Student: The site on the mRNA interferase HigB is a helical surface where acidic and basic side chains lie among nonpolar ones. How can a nanobody cover the greasy parts without stripping water from charges that then have no partner?

The target sequence is: MRVHLIKRQTVEDFAIQYPGSRASLNDWLGKLKFADWDEPSDIKRTYNAVDVLGRNSNRVIFDIAGNNYRMICKYAFGANQVHLFVCWIGTHAEYDKICKAGSQYSINIY

The starting nanobody is: EVQLVESGGGVVQPGGSLRLSCAASGFTFSIAVLYWYRQAAGIERELIASILGDGSPLYVDSVKGRFTISRDNSENTMYLQMNSLRAEDTGLYYCAADEFRGGGTSDYWGQGTLVTVSS

Here is the predicted structure of the unmutated complex.
């Protein structure tokens, strides 16, 4: 199934605010156009460095610009397409605080 | 003003080769993700290949192993080497680019170059 991103504008706004992320996020979007996912394990066929979270959270963590940024997304497998929601984007240091609080499974600021 | 200008299309026999070029201006080429699309008559335009800002190529299965995408950032030019051409490769070939200019789904598009594979 093809992947529909909710929302590309959220990614673009982050890239404007954090110019060091722009090239990596543009490549990330480019890879997403070729994505064809039938189950959560297929995400790793499109992106090498991902963390698919457990606890039935339907969450995945992407590395952006190496170790500089992280993106938390929620996925939903629909009948005809996968919906991918951007829940949070930020620095690696902010991501570490989210994980210490256990919030990676539930955070959604968008 | 953003411009994308395709060239290199023509008439070729099955099994032949063509090299397409896409000359670009008006945006930051080196970080852009670049695409080749094709459109056969009566069919919607299809994505066939992409080259990422880091130089990594992506292909759809129907062209994988036959087509090679590349970019030259010093000349602001993307290429598509098409080998082992088939009749079903006939169509109008477009280049496209995506640069993060804050416009949602706005890709930049060329006018297209015609490829005809005639038996």
């Amino acid at each position: 199934m093809r992947v529909h991103l909710i929302k590309r504008q959220t990614v673009e706004d982050f890239a404007i605010q954090y110019p060091g992320s722009r090239a990596s996020l543009n490549d990330w979007l480019g890879k997403l156009k070729f994505a064809d996912w039938d189950e959560p394990s297929d995400i790793k066929r499109t992106y090498n460095a991902v963390d698919v979270l457990g606890r039935n959270s339907n969450r995945v963590i992407f590395d952006i610009a190496g170790n500089n940024y992280r993106m938390i997304c929620k996925y939903a497998f629909g009948a005809n397409q996968v919906h991918l929601f951007v829940c949070w984007i930020g620095t690696h240091a902010e991501y570490d605080k989210i994980c210490k609080a256990g919030s990676q499974y539930s955070i959604n600021i968008y | 003003e953003v411009q994308l200008v395709e060239s290199g299309g023509g008439v070729v026999q099955p099994g032949g080769s063509l090299r397409l070029s896409c000359a670009a201006s008006g945006f930051t080429f080196s970080i852009a993700v670049l695409y080749w699309y094709r459109q056969a008559a009566g069919i919607e335009r299809e994505l066939i290949a992409s080259i990422l800002g880091d130089g990594s190529p992506l292909y759809v299965d129907s062209v994988k192993g036959r087509f090679t995408i590349s970019r030259d950032n010093s000349e602001n030019t993307m290429y598509l080497q098409m080998n082992s051409l088939r009749a079903e490769d006939t169509g109008l070939y477009y280049c496209a680019a995506d640069e993060f200019r804050g416009g949602g789904t706005s890709d930049y598009w060329g006018q297209g170059t015609l490829v005809t594979v005639s038996s």

Tutor: We can compare a series of mutants, each against the parent sequence, meaning the best design up to that point. Every structure and binding outcome here is a computational prediction, with no measurement behind it. Numbering runs sequentially along each chain and follows no antibody scheme.

Student: In the binder's CDR3, G104 only grazes the target's Q9 and E12. What does G104T do?

Tutor: Computed binding goes down. Threonine is just as peripheral to those residues, although the binder's G103 gains a backbone hydrogen bond to target Q9. The contacts don't explain the loss; perhaps the loop needs glycine's flexibility here.

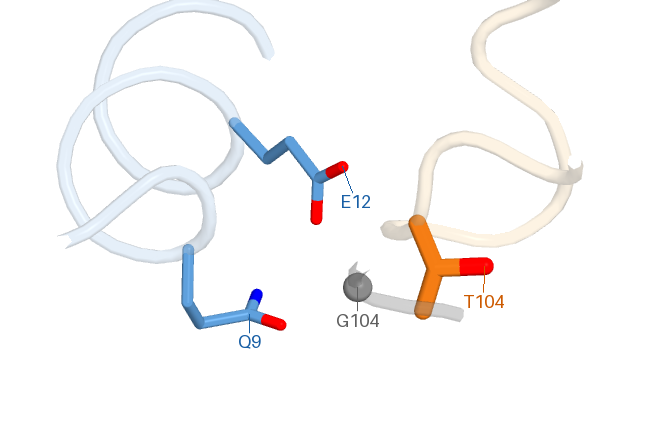
G104T near target Q9 and E12, with the old binder laid onto the new pose, the old side chain in gray, the new one in orange and target residues in blue. The close-ups each come from a single predicted structure, whose polar contacts are dashed; the text counts only contacts that most of the models share.

Student: I31 in CDR1 makes a backbone hydrogen bond to target N26. How does I31L fare?

Tutor: It is predicted to destabilize the complex. Leucine loses the hydrogen bond and only brushes N26. Its different branching may shift the loop, but one mutant cannot establish that the missing bond is the cause.

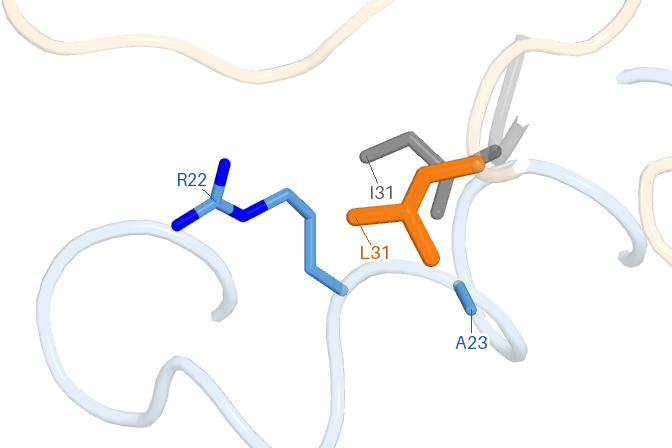
I31L beside target R22 and A23.

Student: L58 in CDR2 rests against target K31 and F34. What about L58A?

Tutor: Computed binding goes down sharply, and no reliable bound arrangement emerges. Alanine is probably too short to cover the phenylalanine ring and the hydrocarbon stem of the lysine as leucine does.

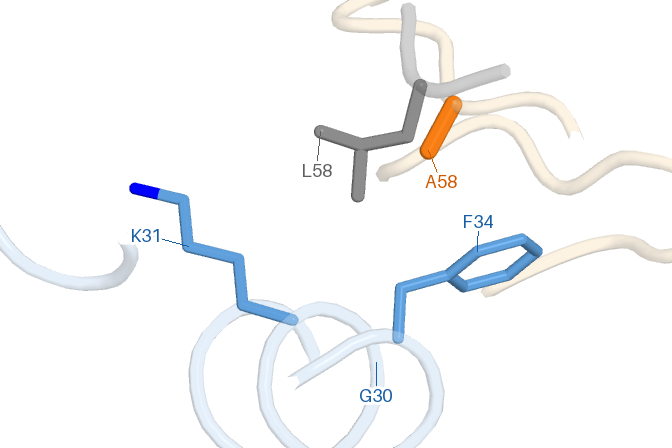
L58A with target G30, K31 and F34.

Student: In CDR3, F100 lies against target E12, A15, R22, L25, N26 and L29, while D107 forms a salt bridge with target K33. What happens with F100Y and D107E together?

Tutor: The pair is predicted to destabilize the complex severely, leaving no trustworthy pose to inspect. One substitution adds a hydroxyl to a packed ring and the other lengthens an acid, and this mutant cannot separate their effects.

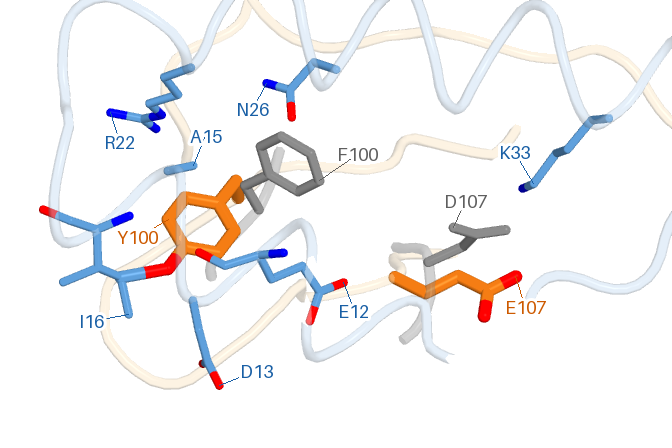
F100Y and D107E among target E12, D13, A15, I16, R22, N26 and K33.

Student: S50 in CDR2 sits against target F34. What comes of S50I?

Tutor: Computed binding goes down. Isoleucine still meets F34, but the binder's D54 loses its backbone hydrogen bond to target D27. A nonpolar group normally suits an aromatic neighbor, so the trouble may be bulk that nudges CDR2 out of place.

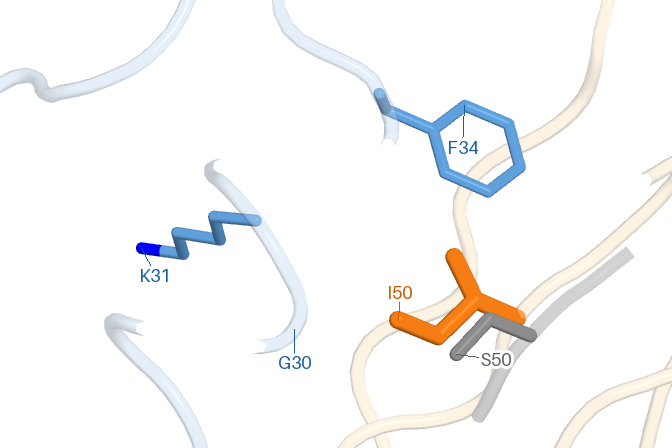
S50I near target G30, K31 and F34.

Student: What if F100Y comes alone, changing only the ring that lies among target E12, R22, L29 and their neighbors?

Tutor: That is enough to send computed binding far down. The binder's placement is again uncertain. Tyrosine differs only by a hydroxyl, which suggests that this spot lacks either room or a hydrogen-bonding partner for it.

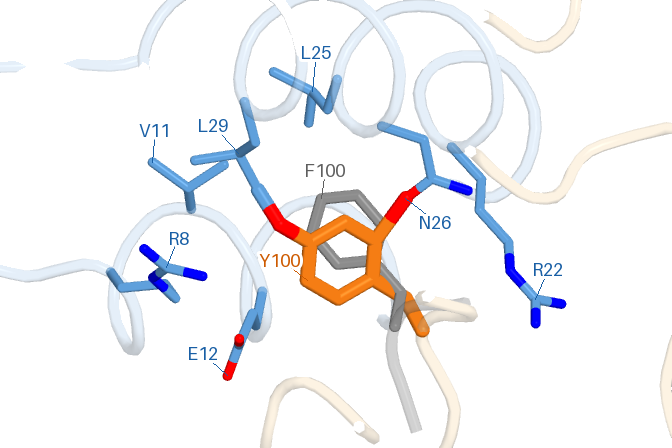
F100Y with target R8, V11, E12, R22, L25, N26 and L29.

Student: V33 in CDR1 leans on target N26, which E99 in CDR3 scarcely reaches. How does the mutant with V33P and E99T compare?

Tutor: The prediction is a less stable complex. Proline keeps the contact with N26, while threonine only skims target R8 and E12. Proline's backbone constraint or the loss of a charge could be responsible, but neither substitution is isolated.

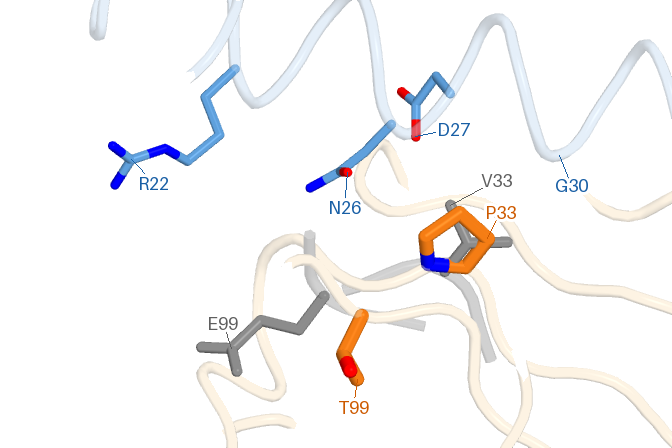
V33P and E99T with target R22, N26, D27 and G30.

Student: Back at the binder's I31, with its backbone hydrogen bond to target N26, what does I31T do?

Tutor: Computed binding goes up, and I31T enters the parent sequence. Threonine makes only glancing contact with N26, just as leucine does, so the contacts don't explain their opposite outcomes. A smaller, polar side chain may be more comfortable at the rim of this interface.

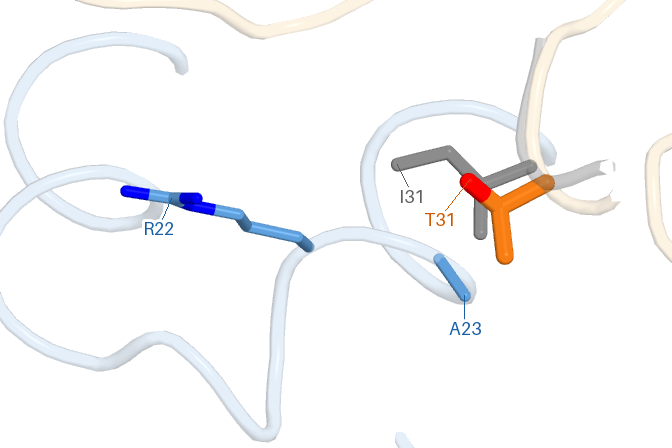
I31T beside target R22 and A23.

Student: T105 in CDR3 presses against target E12 and hydrogen bonds to it through both backbone and side chain, and L58 covers target K31 and F34. What about L58E with T105L?

Tutor: Together they are predicted to destabilize the complex greatly. Glutamate keeps the packing with F34 but not K31, leucine touches E12 without the hydrogen bonds, and the binder's F100 loses target L29. A charge beside an aromatic ring is a plausible cost, though either substitution could contribute.

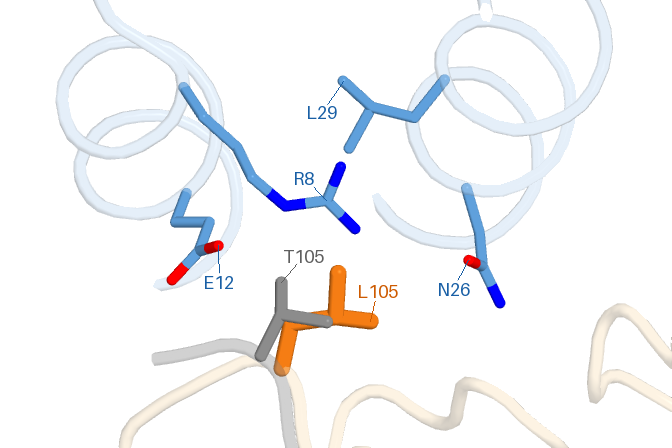
T105L with target R8, E12, N26 and L29.

Student: The binder's F100 spreads across target residues including A15, L25 and L29. How does F100N turn out?

Tutor: Computed binding goes down steeply, with no dependable pose. Small, polar asparagine presumably cannot replace the ring's broad nonpolar surface. Taken with tyrosine, this points to a position that is sensitive to both shape and polarity.

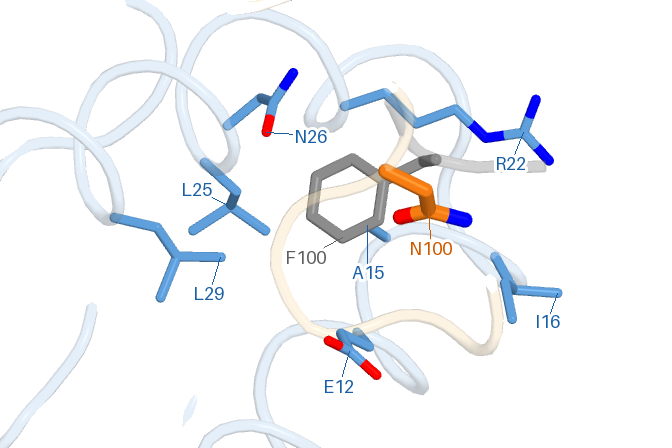
F100N, laid onto the earlier design's pose, with target E12, A15, I16, R22, L25, N26 and L29.

Student: With T31 in the parent sequence, what is the effect of L58A, at the leucine that meets target K31 and F34?

Tutor: Once more the predicted destabilization is large, and the binder has no convincing placement. The CDR1 substitution apparently does not make up for trimming this side chain.

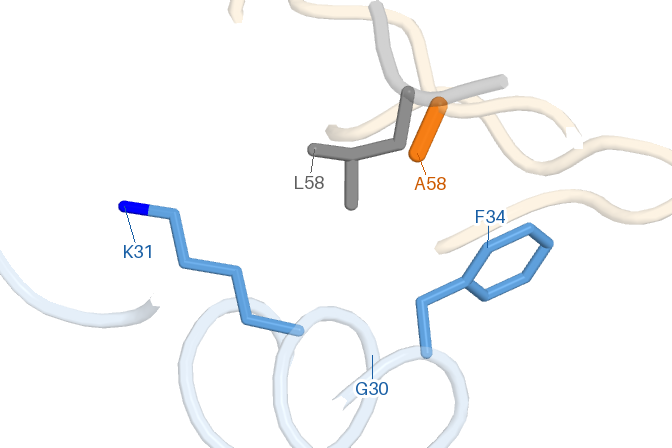
L58A alongside target G30, K31 and F34.

Student: And T105I, at the binder threonine that both packs against and hydrogen bonds to target E12?

Tutor: Computed binding goes up by a large margin, so the parent sequence now carries I31T and T105I. Isoleucine gives up the side-chain hydrogen bond but keeps the backbone bond and the packing. Elsewhere, the binder's F100 gains target I16 and loses its packing with L25 and N26, and the binder's D98 loses a salt bridge to target R8.

Isoleucine branches at the beta carbon like threonine, so it may preserve the loop's shape while burying more nonpolar surface. The contacts alone don't account for so large a gain.

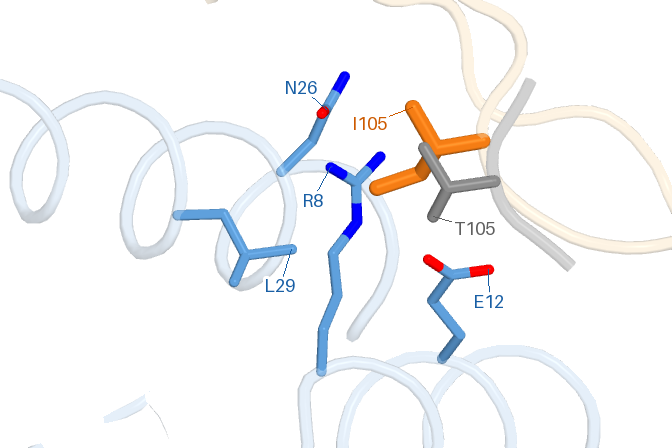
T105I with target R8, E12, N26 and L29.

Student: G53 in CDR2 has a backbone hydrogen bond to target D27, and the binder's D107 now pairs with target R8. What do G53T and D107E do together?

Tutor: They are predicted to stabilize the complex, and both join the parent sequence. Threonine retains the backbone bond and adds a side-chain hydrogen bond and packing with D27, while E107 has no lasting contact with the target. The binder's L52 loses target G30, and its D54 loses the backbone bond to D27. A hydroxyl is a good partner for a carboxylate and may explain the gain, but neither substitution can be credited alone.

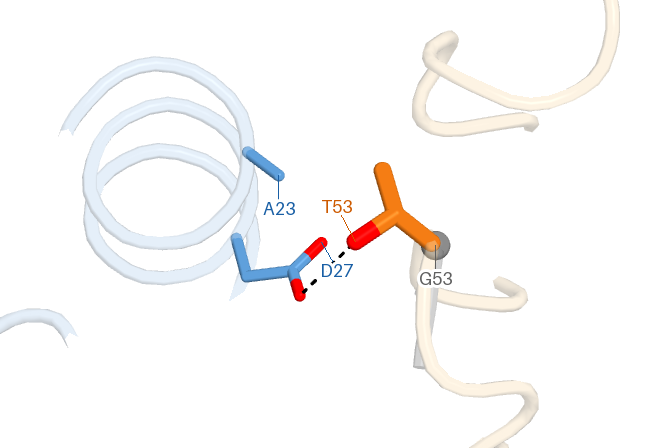
G53T next to target A23 and D27.

Student: The binder's T31 has only a faint contact with target N26. What does T31H change?

Tutor: Computed binding stays about level, so threonine remains. Histidine restores the backbone hydrogen bond to N26, which suggests that this bond does not decide the outcome.

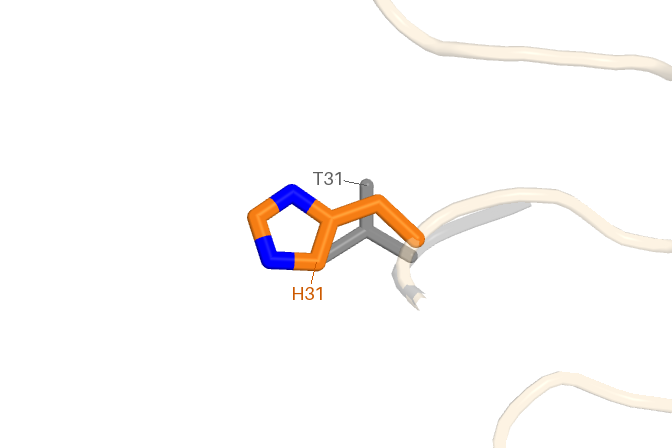
T31H, with no target residue close enough to be drawn.

Student: G103 in CDR3 lightly brushes target Q9, E12 and I16. How about G103W?

Tutor: Predicted stability is essentially unchanged, and glycine stays. Tryptophan only skims the same residues, probably leaving most of its ring in solvent. A big side chain adds little unless it has a surface to settle against.

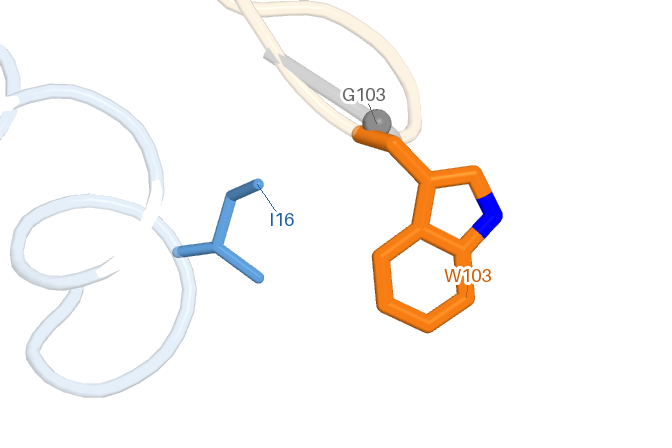
G103W near target I16.

Student: The binder's T53 nestles against target D27 and hydrogen bonds to it. What happens with T53K?

Tutor: Computed binding goes far down, and the bound geometry becomes uncertain. Lysine complements aspartate in charge, but its long, flexible chain may not fit a position that accommodates glycine or threonine.

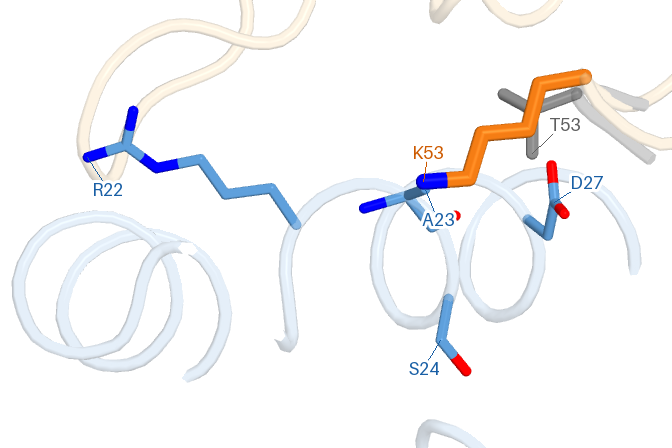
T53K, laid onto the earlier design's pose, with target R22, A23, S24 and D27.

Student: Y35 in CDR1 lies over target G30 and K33. What is the result of Y35S?

Tutor: There is little difference in computed binding, and the parent sequence keeps tyrosine. Serine makes no persistent target contact and the binder's V33 loses target D27, but its E107 gains a salt bridge with target K33. That pairing may offset the lost packing.

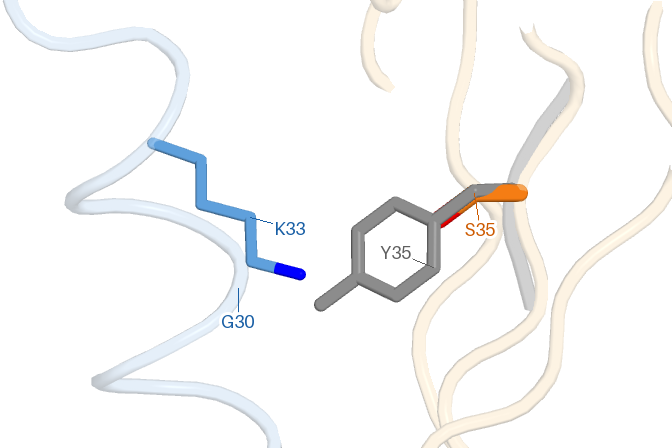
Y35S with target G30 and K33.

Student: T31I would put the starting residue back where threonine now grazes target N26. How does that compare?

Tutor: The complex is predicted to be about as stable as before, so T31 is retained. The backbone hydrogen bond to N26 returns. Threonine's earlier advantage seems to depend on the rest of the binder, since it no longer shows in this parent sequence.

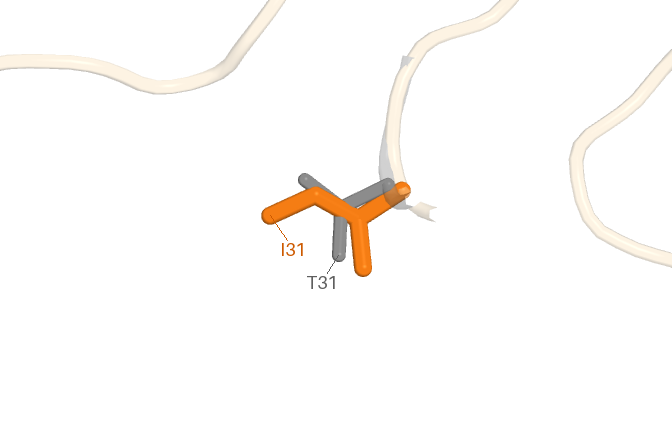
T31I, with no target residue near enough to appear.

Student: What does L58E do by itself, replacing the leucine against target K31 and F34?

Tutor: It is predicted to destabilize the complex strongly. Glutamate still touches F34 but loses the packing with K31 and forms no salt bridge to it. Along with alanine, this suggests that the position needs nonpolar bulk. L58E could therefore account for the earlier result with T105L, whose own effect remains unknown.

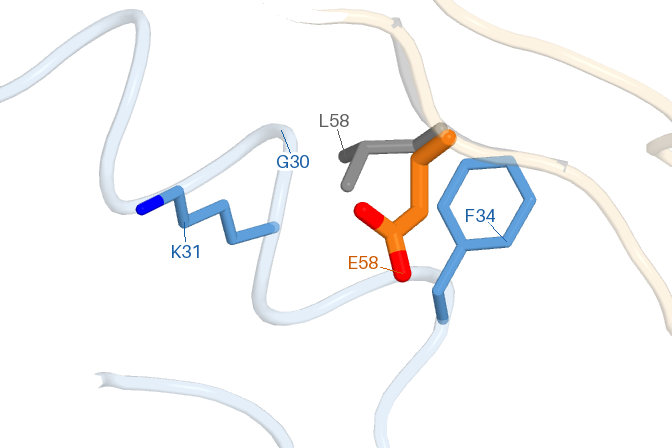
L58E with target G30, K31 and F34.

Student: Which design comes out best overall?

Tutor: The one carrying I31T, G53T, T105I and D107E. Its computed binding is far above that of the starting nanobody, and its interface is predicted with confidence.

Its sequence is: EVQLVESGGGVVQPGGSLRLSCAASGFTFSTAVLYWYRQAAGIERELIASILTDGSPLYVDSVKGRFTISRDNSENTMYLQMNSLRAEDTGLYYCAADEFRGGGISEYWGQGTLVTVSS

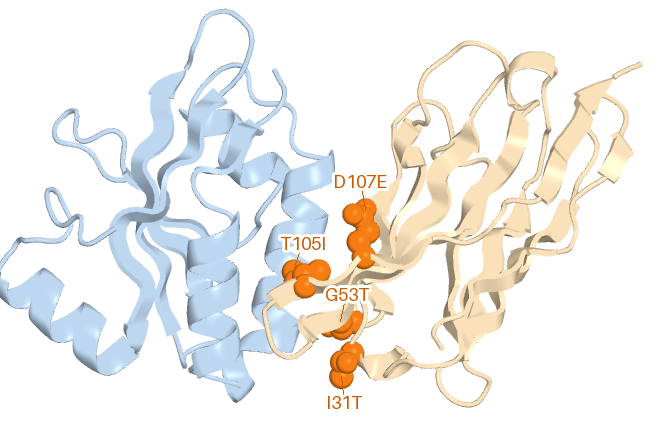
The whole final complex, with the target in pale blue, the binder in pale orange and the side chains that differ from the start as orange spheres.

Student: So what does this target want from a binder?

Tutor: The predictions favor well-fitted nonpolar side chains in two areas, despite all the nearby charges. In CDR3, they favor phenylalanine at 100, lying against target E12, A15, R22 and N26, and isoleucine at 105, which packs against E12 and keeps a backbone hydrogen bond to it. Around target F34, they favor leucine at binder position 58, accompanied by framework residues L47 and V60 and a small serine at 50.

Polar contacts complete the modelled interface. The binder's D98 pairs with target K33, and its T53, favored in combination with E107, hydrogen bonds to target D27. Binder positions 31, 35 and 103 look more tolerant, although leucine at 31 lowers computed binding in the starting design.

The predictions argue against adding polarity at binder position 100, shrinking or charging 58, placing lysine at 53, and adding branched bulk at 50 or 104. They also disfavor V33P combined with E99T. At 53 and 58, a close fit appears to matter more than offering the target an opposite charge.